Side-chain swaps in a nanobody against a FeoA domain protein

The target was a FeoA domain protein: MPLTLLKPGEVRKIVAIRGNDSVIQHLRDLGFIEGTEIRVISHVNGNLIIDIKGTRLALESSLANRIFV

The starting nanobody, numbered sequentially along its chain: EVQLVESGGGLVQTGGSLRLSCTASGSSFIGANVGWYRQVPGTQYELVAGILDDGETYYEDSVKGRFTISRDNAKNTLYLQMNSLKPEDTGMYYCAGTLTGYGGFSWGQGTQVTVSS

Predicted complex (target, then binder):
């Protein structure tokens, strides 16, 4: 399911990244790869606040919709 | 403040159909990332169906081909058409997600669906 629909507080593993080649490469360069655990902390003004590998990041919803868990 | 109000739940026999509605106030479903979640008593919430800001839809495997999520932007309403209902579909159904112009994840109060055998 898309990351933006994950209930805040849940932990899931990334199962796919979808989009054109530049979107996929951008997300992979940021560390979004299959098998990595990710948690949605909150949703703030069109962004997701997430934890990935112990790091808290802000991610635009349009990009987060390309991360499948 | 955003409020989500679900309706359309009820008691139905196996093989029956129901249509759930969720009306939003304080925000809009246009460009929102929203879905229907269910909780069977004694279990965790699970995403049943979702619709993204670009209109792309997602379904849990157990409901594919039976349930259809849709959005009516003019009525600011999210729908779940549930066909071929089974006893295992029994649960409390919630409309939830992130609506345009709101900064957080909102939940409705839920509507009960009970499917008798």
């Amino acid at each position: 399911m898309p990351l933006t629909l994950l209930k805040p507080g849940e932990v899931r593993k990334i199962v796919a990244i979808r989009g054109n080649d530049s979107v996929i490469q951008h997300l992979r360069d940021l560390g979004f790869i299959e098998g990595t655990e990710i948690r949605v902390i909150s949703h703030v003004n069109g962004n997701l606040i997430i934890d990935i590998k112990g790091t808290r990041l802000a991610l635009e919803s349009s990009l987060a919709n390309r991360i499948f868990v | 403040e955003v409020q989500l109000v679900e309706s359309g739940g009820g008691l139905v026999q196996t093989g029956g159909s129901l249509r759930l509605s969720c009306t939003a106030s304080g925000s809009s479903f246009i460009g929102a990332n929203v879905g229907w979640y269910r909780q069977v008593p004694g279990t965790q919430y699970e995403l049943v169906a979702g619709i993204l800001d670009d209109g792309e839809t997602y379904y849990e495997d157990s409901v594919k081909g039976r349930f259809t999520i849709s959005r009516d932007n003019a009525k600011n309403t999210l729908y779940l058409q549930m066909n071929s209902l089974k006893p295992e579909d029994t649960g409390m159904y919630y409309c939830a997600g992130t609506l345009t112009g709101y900064g957080g994840f909102s939940w409705g109060q839920g509507t009960q669906v009970t499917v008798s055998s």

Every structure and effect described here came from prediction, and no binding was measured.

The first mutant was Y58W/G104A. In the binder's CDR2, Y58 rested on target P2, while G104 in CDR3 grazed target H43. The predicted effect was neutral, so the starting design remained the running best. W58 also reached target M1 and F68, but binder G103 lost its backbone hydrogen bond to target V44, and the two changes may have canceled out.

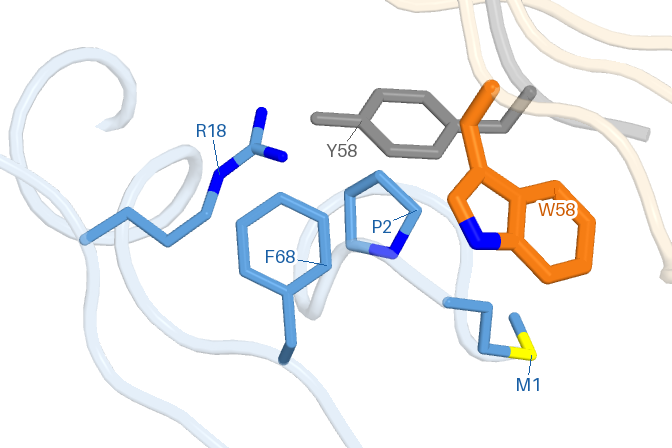
Y58W with target M1, P2, R18 and F68; in close-ups the old side chain is gray, the new one orange and target residues blue. Dashes in these pictures mark polar contacts in a single prediction; the discussion ignores those that don't recur across predictions.

Y58F/F105N removed the hydroxyl from Y58 and replaced the CDR3 ring that lay against target P8 and H43. It was computed to be unfavorable and was dropped. No reliable pose emerged, but a small polar asparagine would probably cover those target rings poorly.

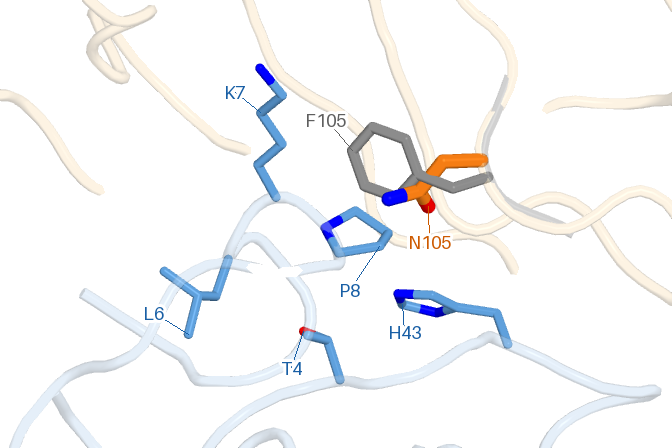
F105N overlaid on the earlier pose, with target K7, P8 and H43.

I51L/Y58L/F105H changed the same two aromatics along with I51, a CDR2 residue that only brushed target L5. The predicted effect was strongly negative, and the starting design stayed. The complex could not be placed with confidence. Giving up two large, mostly nonpolar rings at once may have cost too much packing.

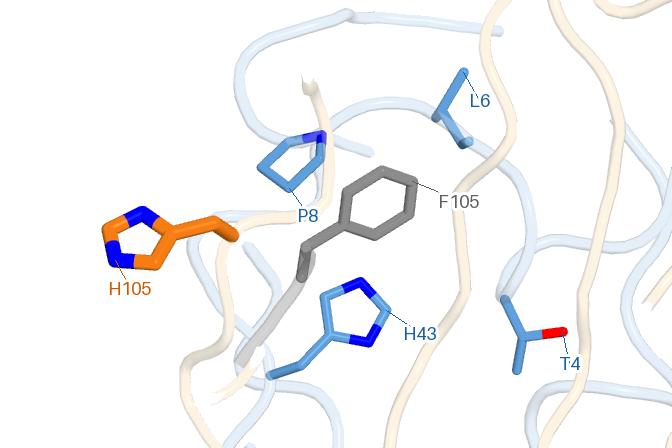
F105H overlaid on the earlier pose, with target T4, P8 and H43.

In G35D/Y58L, the swaps fell on a CDR1 glycine at the edge of target L5 and on the tyrosine over target P2. This was computed to be highly unfavorable and was discarded, with no dependable pose. A carboxylate beside a leucine is likely costly to bury, though Y58L could share the blame.

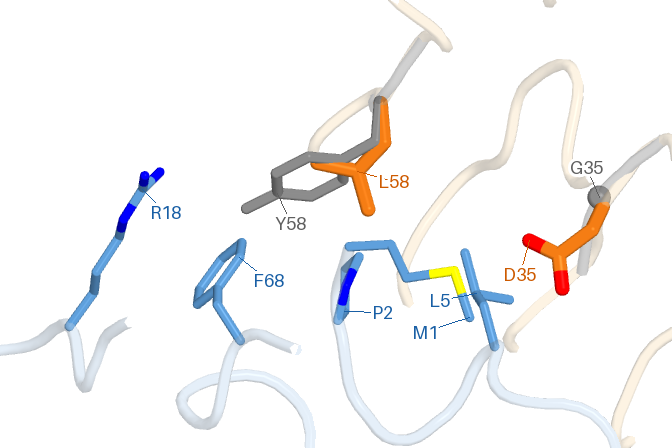
G35D/Y58L overlaid on the earlier pose, with target M1, P2, L5 and F68.

Next came N33T/F105W. N33 in CDR1 touched target T4 and hydrogen-bonded to target N65, and F105 covered target P8 and H43. The predicted effect was positive, making this the running best. T33 gave up the hydrogen bond but packed on both T4 and L5, W105 added target K7, and binder D53 gained a hydrogen bond to target S61. Broader nonpolar contact plausibly helped, though neither swap was tested alone.

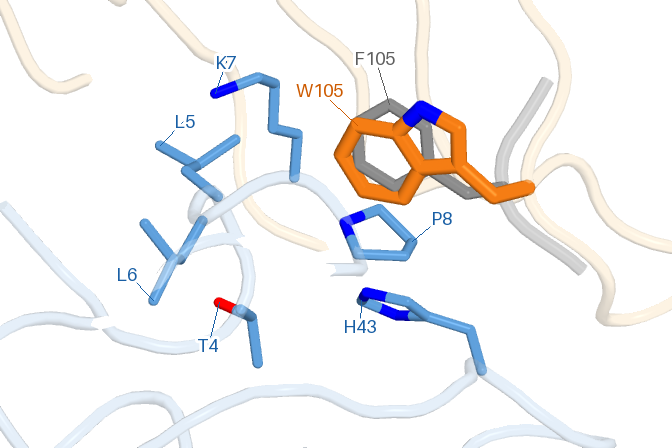
F105W with target L5, K7, P8 and H43.

T33S/G50M trimmed the threonine lying on target T4 and L5 and enlarged a CDR2 glycine that skimmed L5. The pair was computed to be very unfavorable and was not kept. The pose was uncertain, but serine lacks threonine's methyl group, and methionine may not fit where glycine sat.

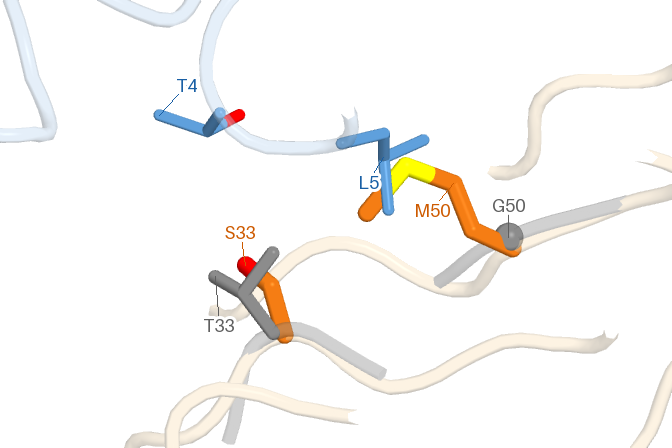
T33S/G50M overlaid on the earlier pose, with target T4 and L5.

D53N/G103D moved a negative charge from CDR2 to CDR3. D53 hydrogen-bonded to target S61 and N65, while G103 lay loosely along target H43, V44 and N45. The mutant was computed to be favorable and became the running best. N53 kept both bonds, and D103 packed on V44 and hydrogen-bonded to the N45 backbone. Binder G104 gained a backbone bond with H43 and W105 reached target L5, although binder T98 lost its hydrogen bond to H43. CDR3 seems to have settled more closely along the target strand, and a neutral amide may also suit the uncharged S61 and N65.

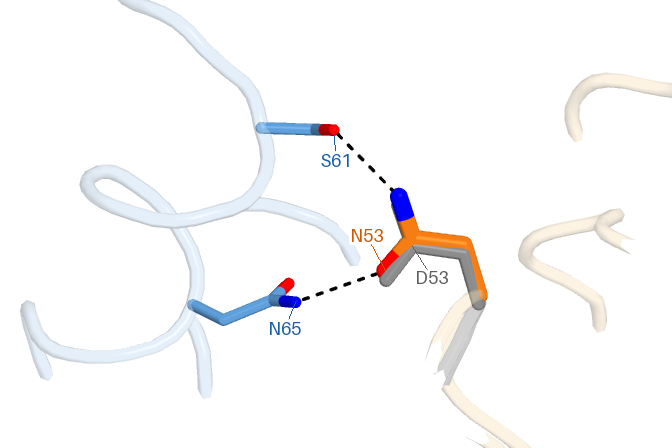
D53N with target S61 and N65.

I30E/Y102V altered a CDR1 and a CDR3 residue, neither in steady contact with the target. The predicted effect was negligible, and the running best stood. The new side chains made no lasting contact either, which probably explains the indifference.

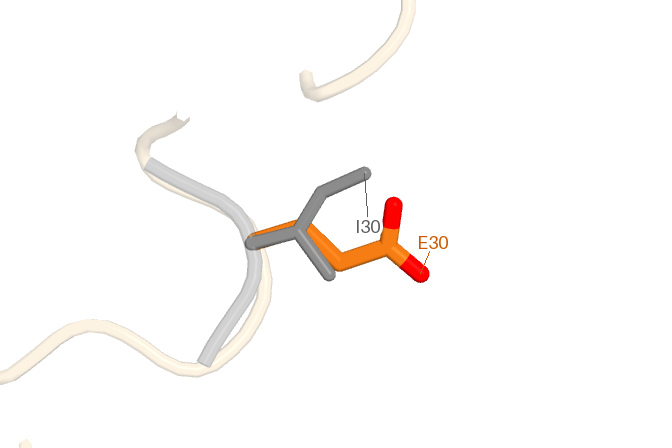
I30E, with no target residue close enough to be drawn.

Y58F/D103Y/W105Y involved three contact positions. Y58 now lay on target M1, P2 and F68, D103 on V44 and N45, and W105 on L5, K7, P8 and H43. The predicted effect was sharply negative, so none of the swaps was retained. F58 kept the same partners, but Y103 packed without the bond to N45, and Y105 no longer reached L5 or K7. Those two losses are the likeliest causes.

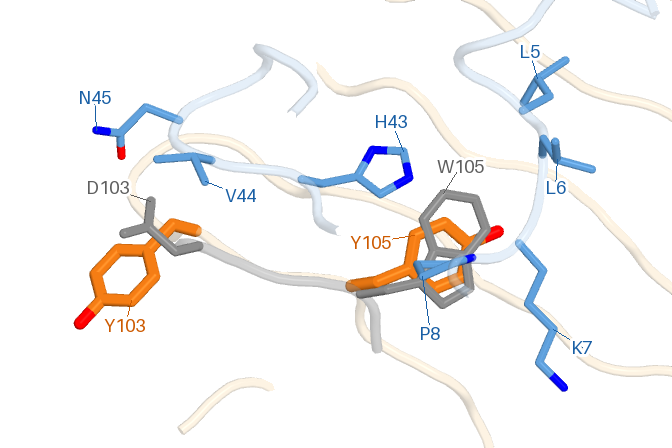
D103Y/W105Y with target L5, K7, P8, H43, V44 and N45.

G50Y/N53A replaced the glycine next to target L5 and the asparagine bonded to target S61 and N65. It was computed to be strongly unfavorable and was set aside. No trustworthy pose resulted. Alanine cannot make those side-chain hydrogen bonds, and tyrosine may have crowded L5.

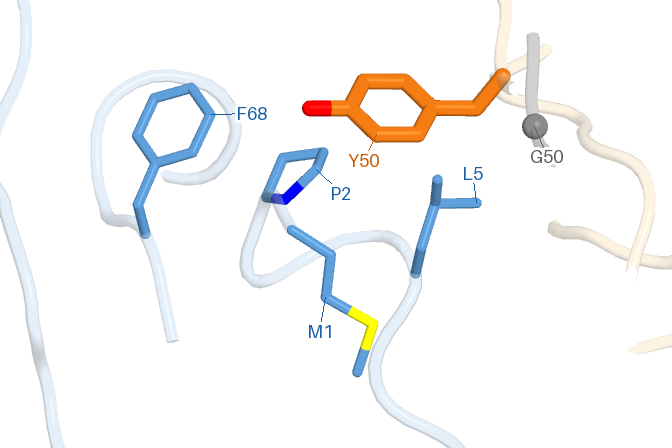
G50Y with target M1, P2, L5 and F68.

T100G/D103N paired a CDR3 threonine that had no stable contact with the aspartate on target V44 and N45. The predicted effect was about nil, leaving the running best in place. G100 stayed clear of the target. N103 instead touched target S42 and hydrogen-bonded to the backbones of I41 and H43, while binder G104 lost its bond to H43. One set of bonds apparently substituted for another, suggesting that position 103 did not require a charge.

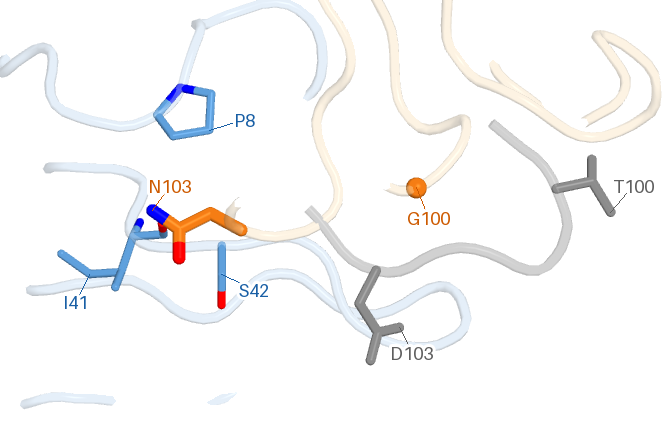
T100G/D103N with the old binder overlaid on the new pose, near target P8, I41 and S42.

E56Q/T98G/G104N followed. E56 in CDR2 had no steady partner in this model, T98 packed on target H43, and G104 shared a backbone bond with H43. The combination was computed to be unfavorable and went no further. Q56 found no partner, G98 hardly reached H43, and N104 packed on it without the backbone bond. Binder D103 also lost its bond to target N45, and W105 its contact with target L5, so CDR3 appeared to loosen as a whole.

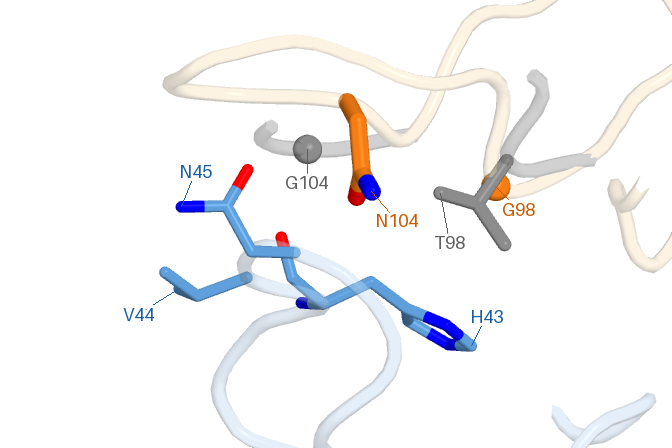
T98G/G104N with target H43, V44 and N45.

Of the residues changed in S28T/T98V/Y102V, only T98 had a steady contact, with target H43; S28 lay in CDR1 and Y102 in CDR3. The predicted effect was positive, and all three swaps entered the running best. V98 still packed on H43, and the other two remained free of the target, so the contacts did not explain the gain. One possibility is that valine, shaped like threonine but nonpolar, suited a site where the hydrogen bond to H43 had already gone.

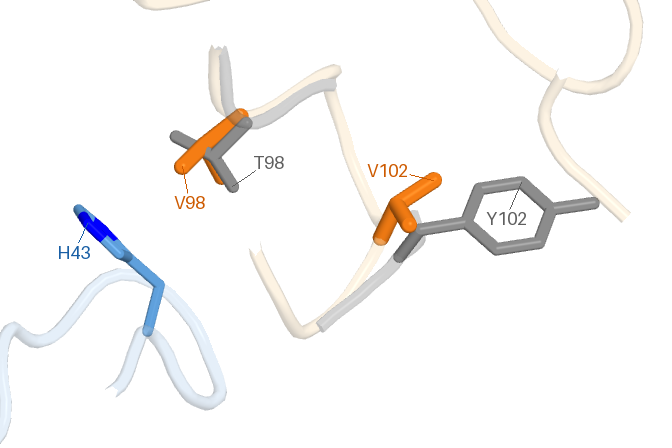
T98V/Y102V with target H43.

D103E/G104T lengthened the aspartate bonded to target N45 and added a branched side chain to the glycine bonded to target H43. This mutant was computed to be unfavorable and was not adopted. Both new residues merely grazed the target and both bonds vanished, although binder Y58 gained one to the backbone of target M1. Close approach to this strand probably depends on compact residues.

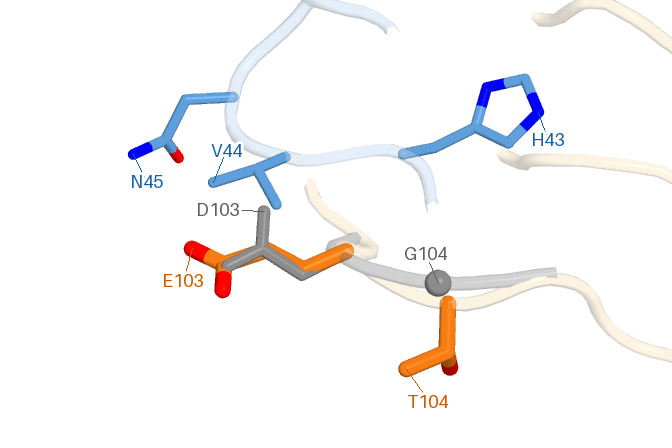
D103E/G104T with target H43, V44 and N45.

N53L/W105N made the partner of target S61 and N65 nonpolar and shrank the ring spanning target L5, K7, P8 and H43. The predicted effect was heavily negative, and the running best held. No credible pose was found, perhaps because each site received the opposite of its earlier chemistry.

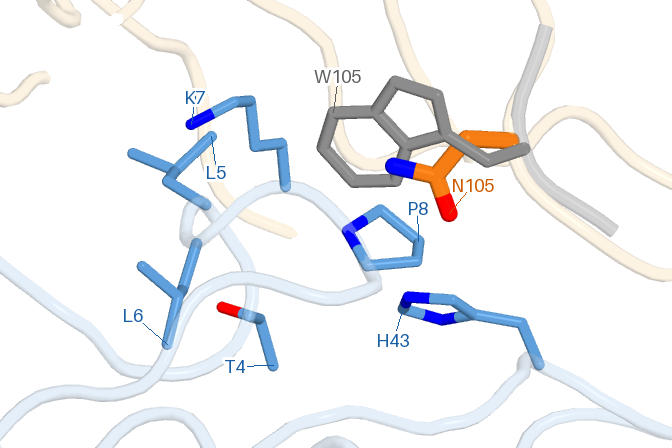
W105N overlaid on the earlier pose, with target L5, K7, P8 and H43.

G50I/D54N changed the glycine beside target L5 and the CDR2 aspartate that formed a salt bridge with target R66. It was computed to be very unfavorable and was rejected, without a well-defined pose. Losing the charge pair may have mattered. Still, all three larger residues tried at position 50 came in mutants that fared far worse, hinting at a lack of room, though each had a companion swap.

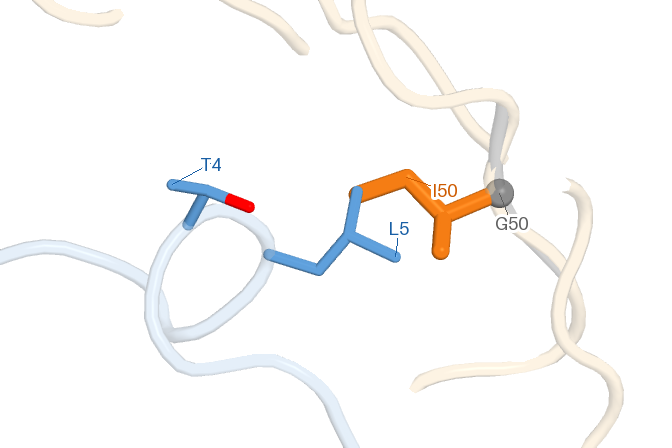
G50I overlaid on the earlier pose, with target T4 and L5.

In T33L/V34I/D103I, T33 had packed on target T4 and L5, its CDR1 neighbor V34 had brushed L5, and D103 had met target V44 and N45. The predicted effect was strongly negative, so the running best was unchanged. The pose was again unreliable. Extra bulk in CDR1 may have crowded L5, and an isoleucine side chain at 103 cannot hydrogen-bond.

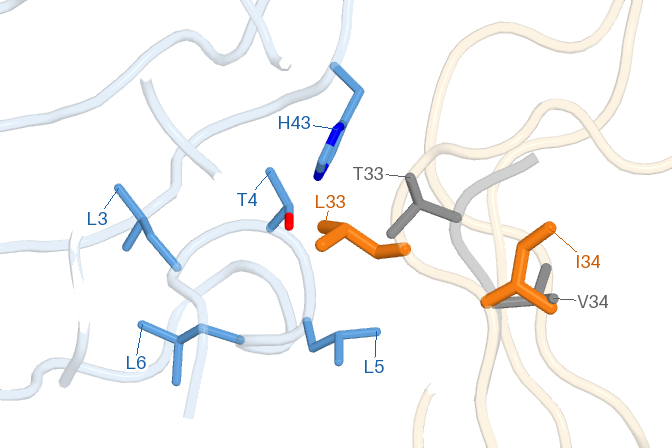
T33L/V34I overlaid on the earlier pose, with target T4, L5 and H43.

The best design overall carried S28T/N33T/D53N/T98V/Y102V/G103D/F105W. It was computed to be far more favorable than the start, with a moderately confident interface.

Its sequence was: EVQLVESGGGLVQTGGSLRLSCTASGSTFIGATVGWYRQVPGTQYELVAGILNDGETYYEDSVKGRFTISRDNAKNTLYLQMNSLKPEDTGMYYCAGVLTGVDGWSWGQGTQVTVSS

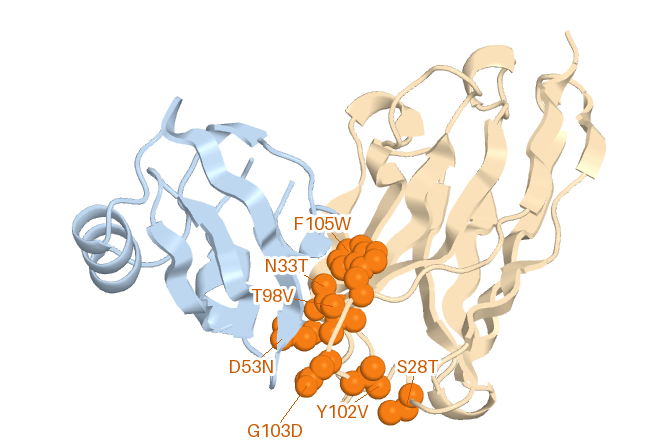
The final complex, with the target pale blue, the binder pale orange and side chains that differ from the start as orange spheres.

Since swaps always came in groups, the preferences at single positions are inferences. Over the target's N-terminal stretch, the predictions favor broad packing: tryptophan at binder 105 across L5, K7, P8 and H43, an aromatic at 58 on M1 and P2, and threonine at 33 on T4 and L5. The binder's unchanged Y45, L47, L52 and W107 add packing there, and its Y37 hydrogen-bonds to the L5 backbone.

At target S61, N65 and R66, the predictions favor polar partners: asparagine at binder 53, and acids at 54 and 56, both paired with R66 in the final model, though E56 less consistently. Along target H43 to N45, they favor valine at binder 98, aspartate or asparagine at 103, and glycine at 104. They disfavor bulk or charge at binder 35 and 50 beside target L5, smaller residues at 105, nonpolar ones at 53, and CDR3 swaps that give up hydrogen bonds to the target backbone without replacing them.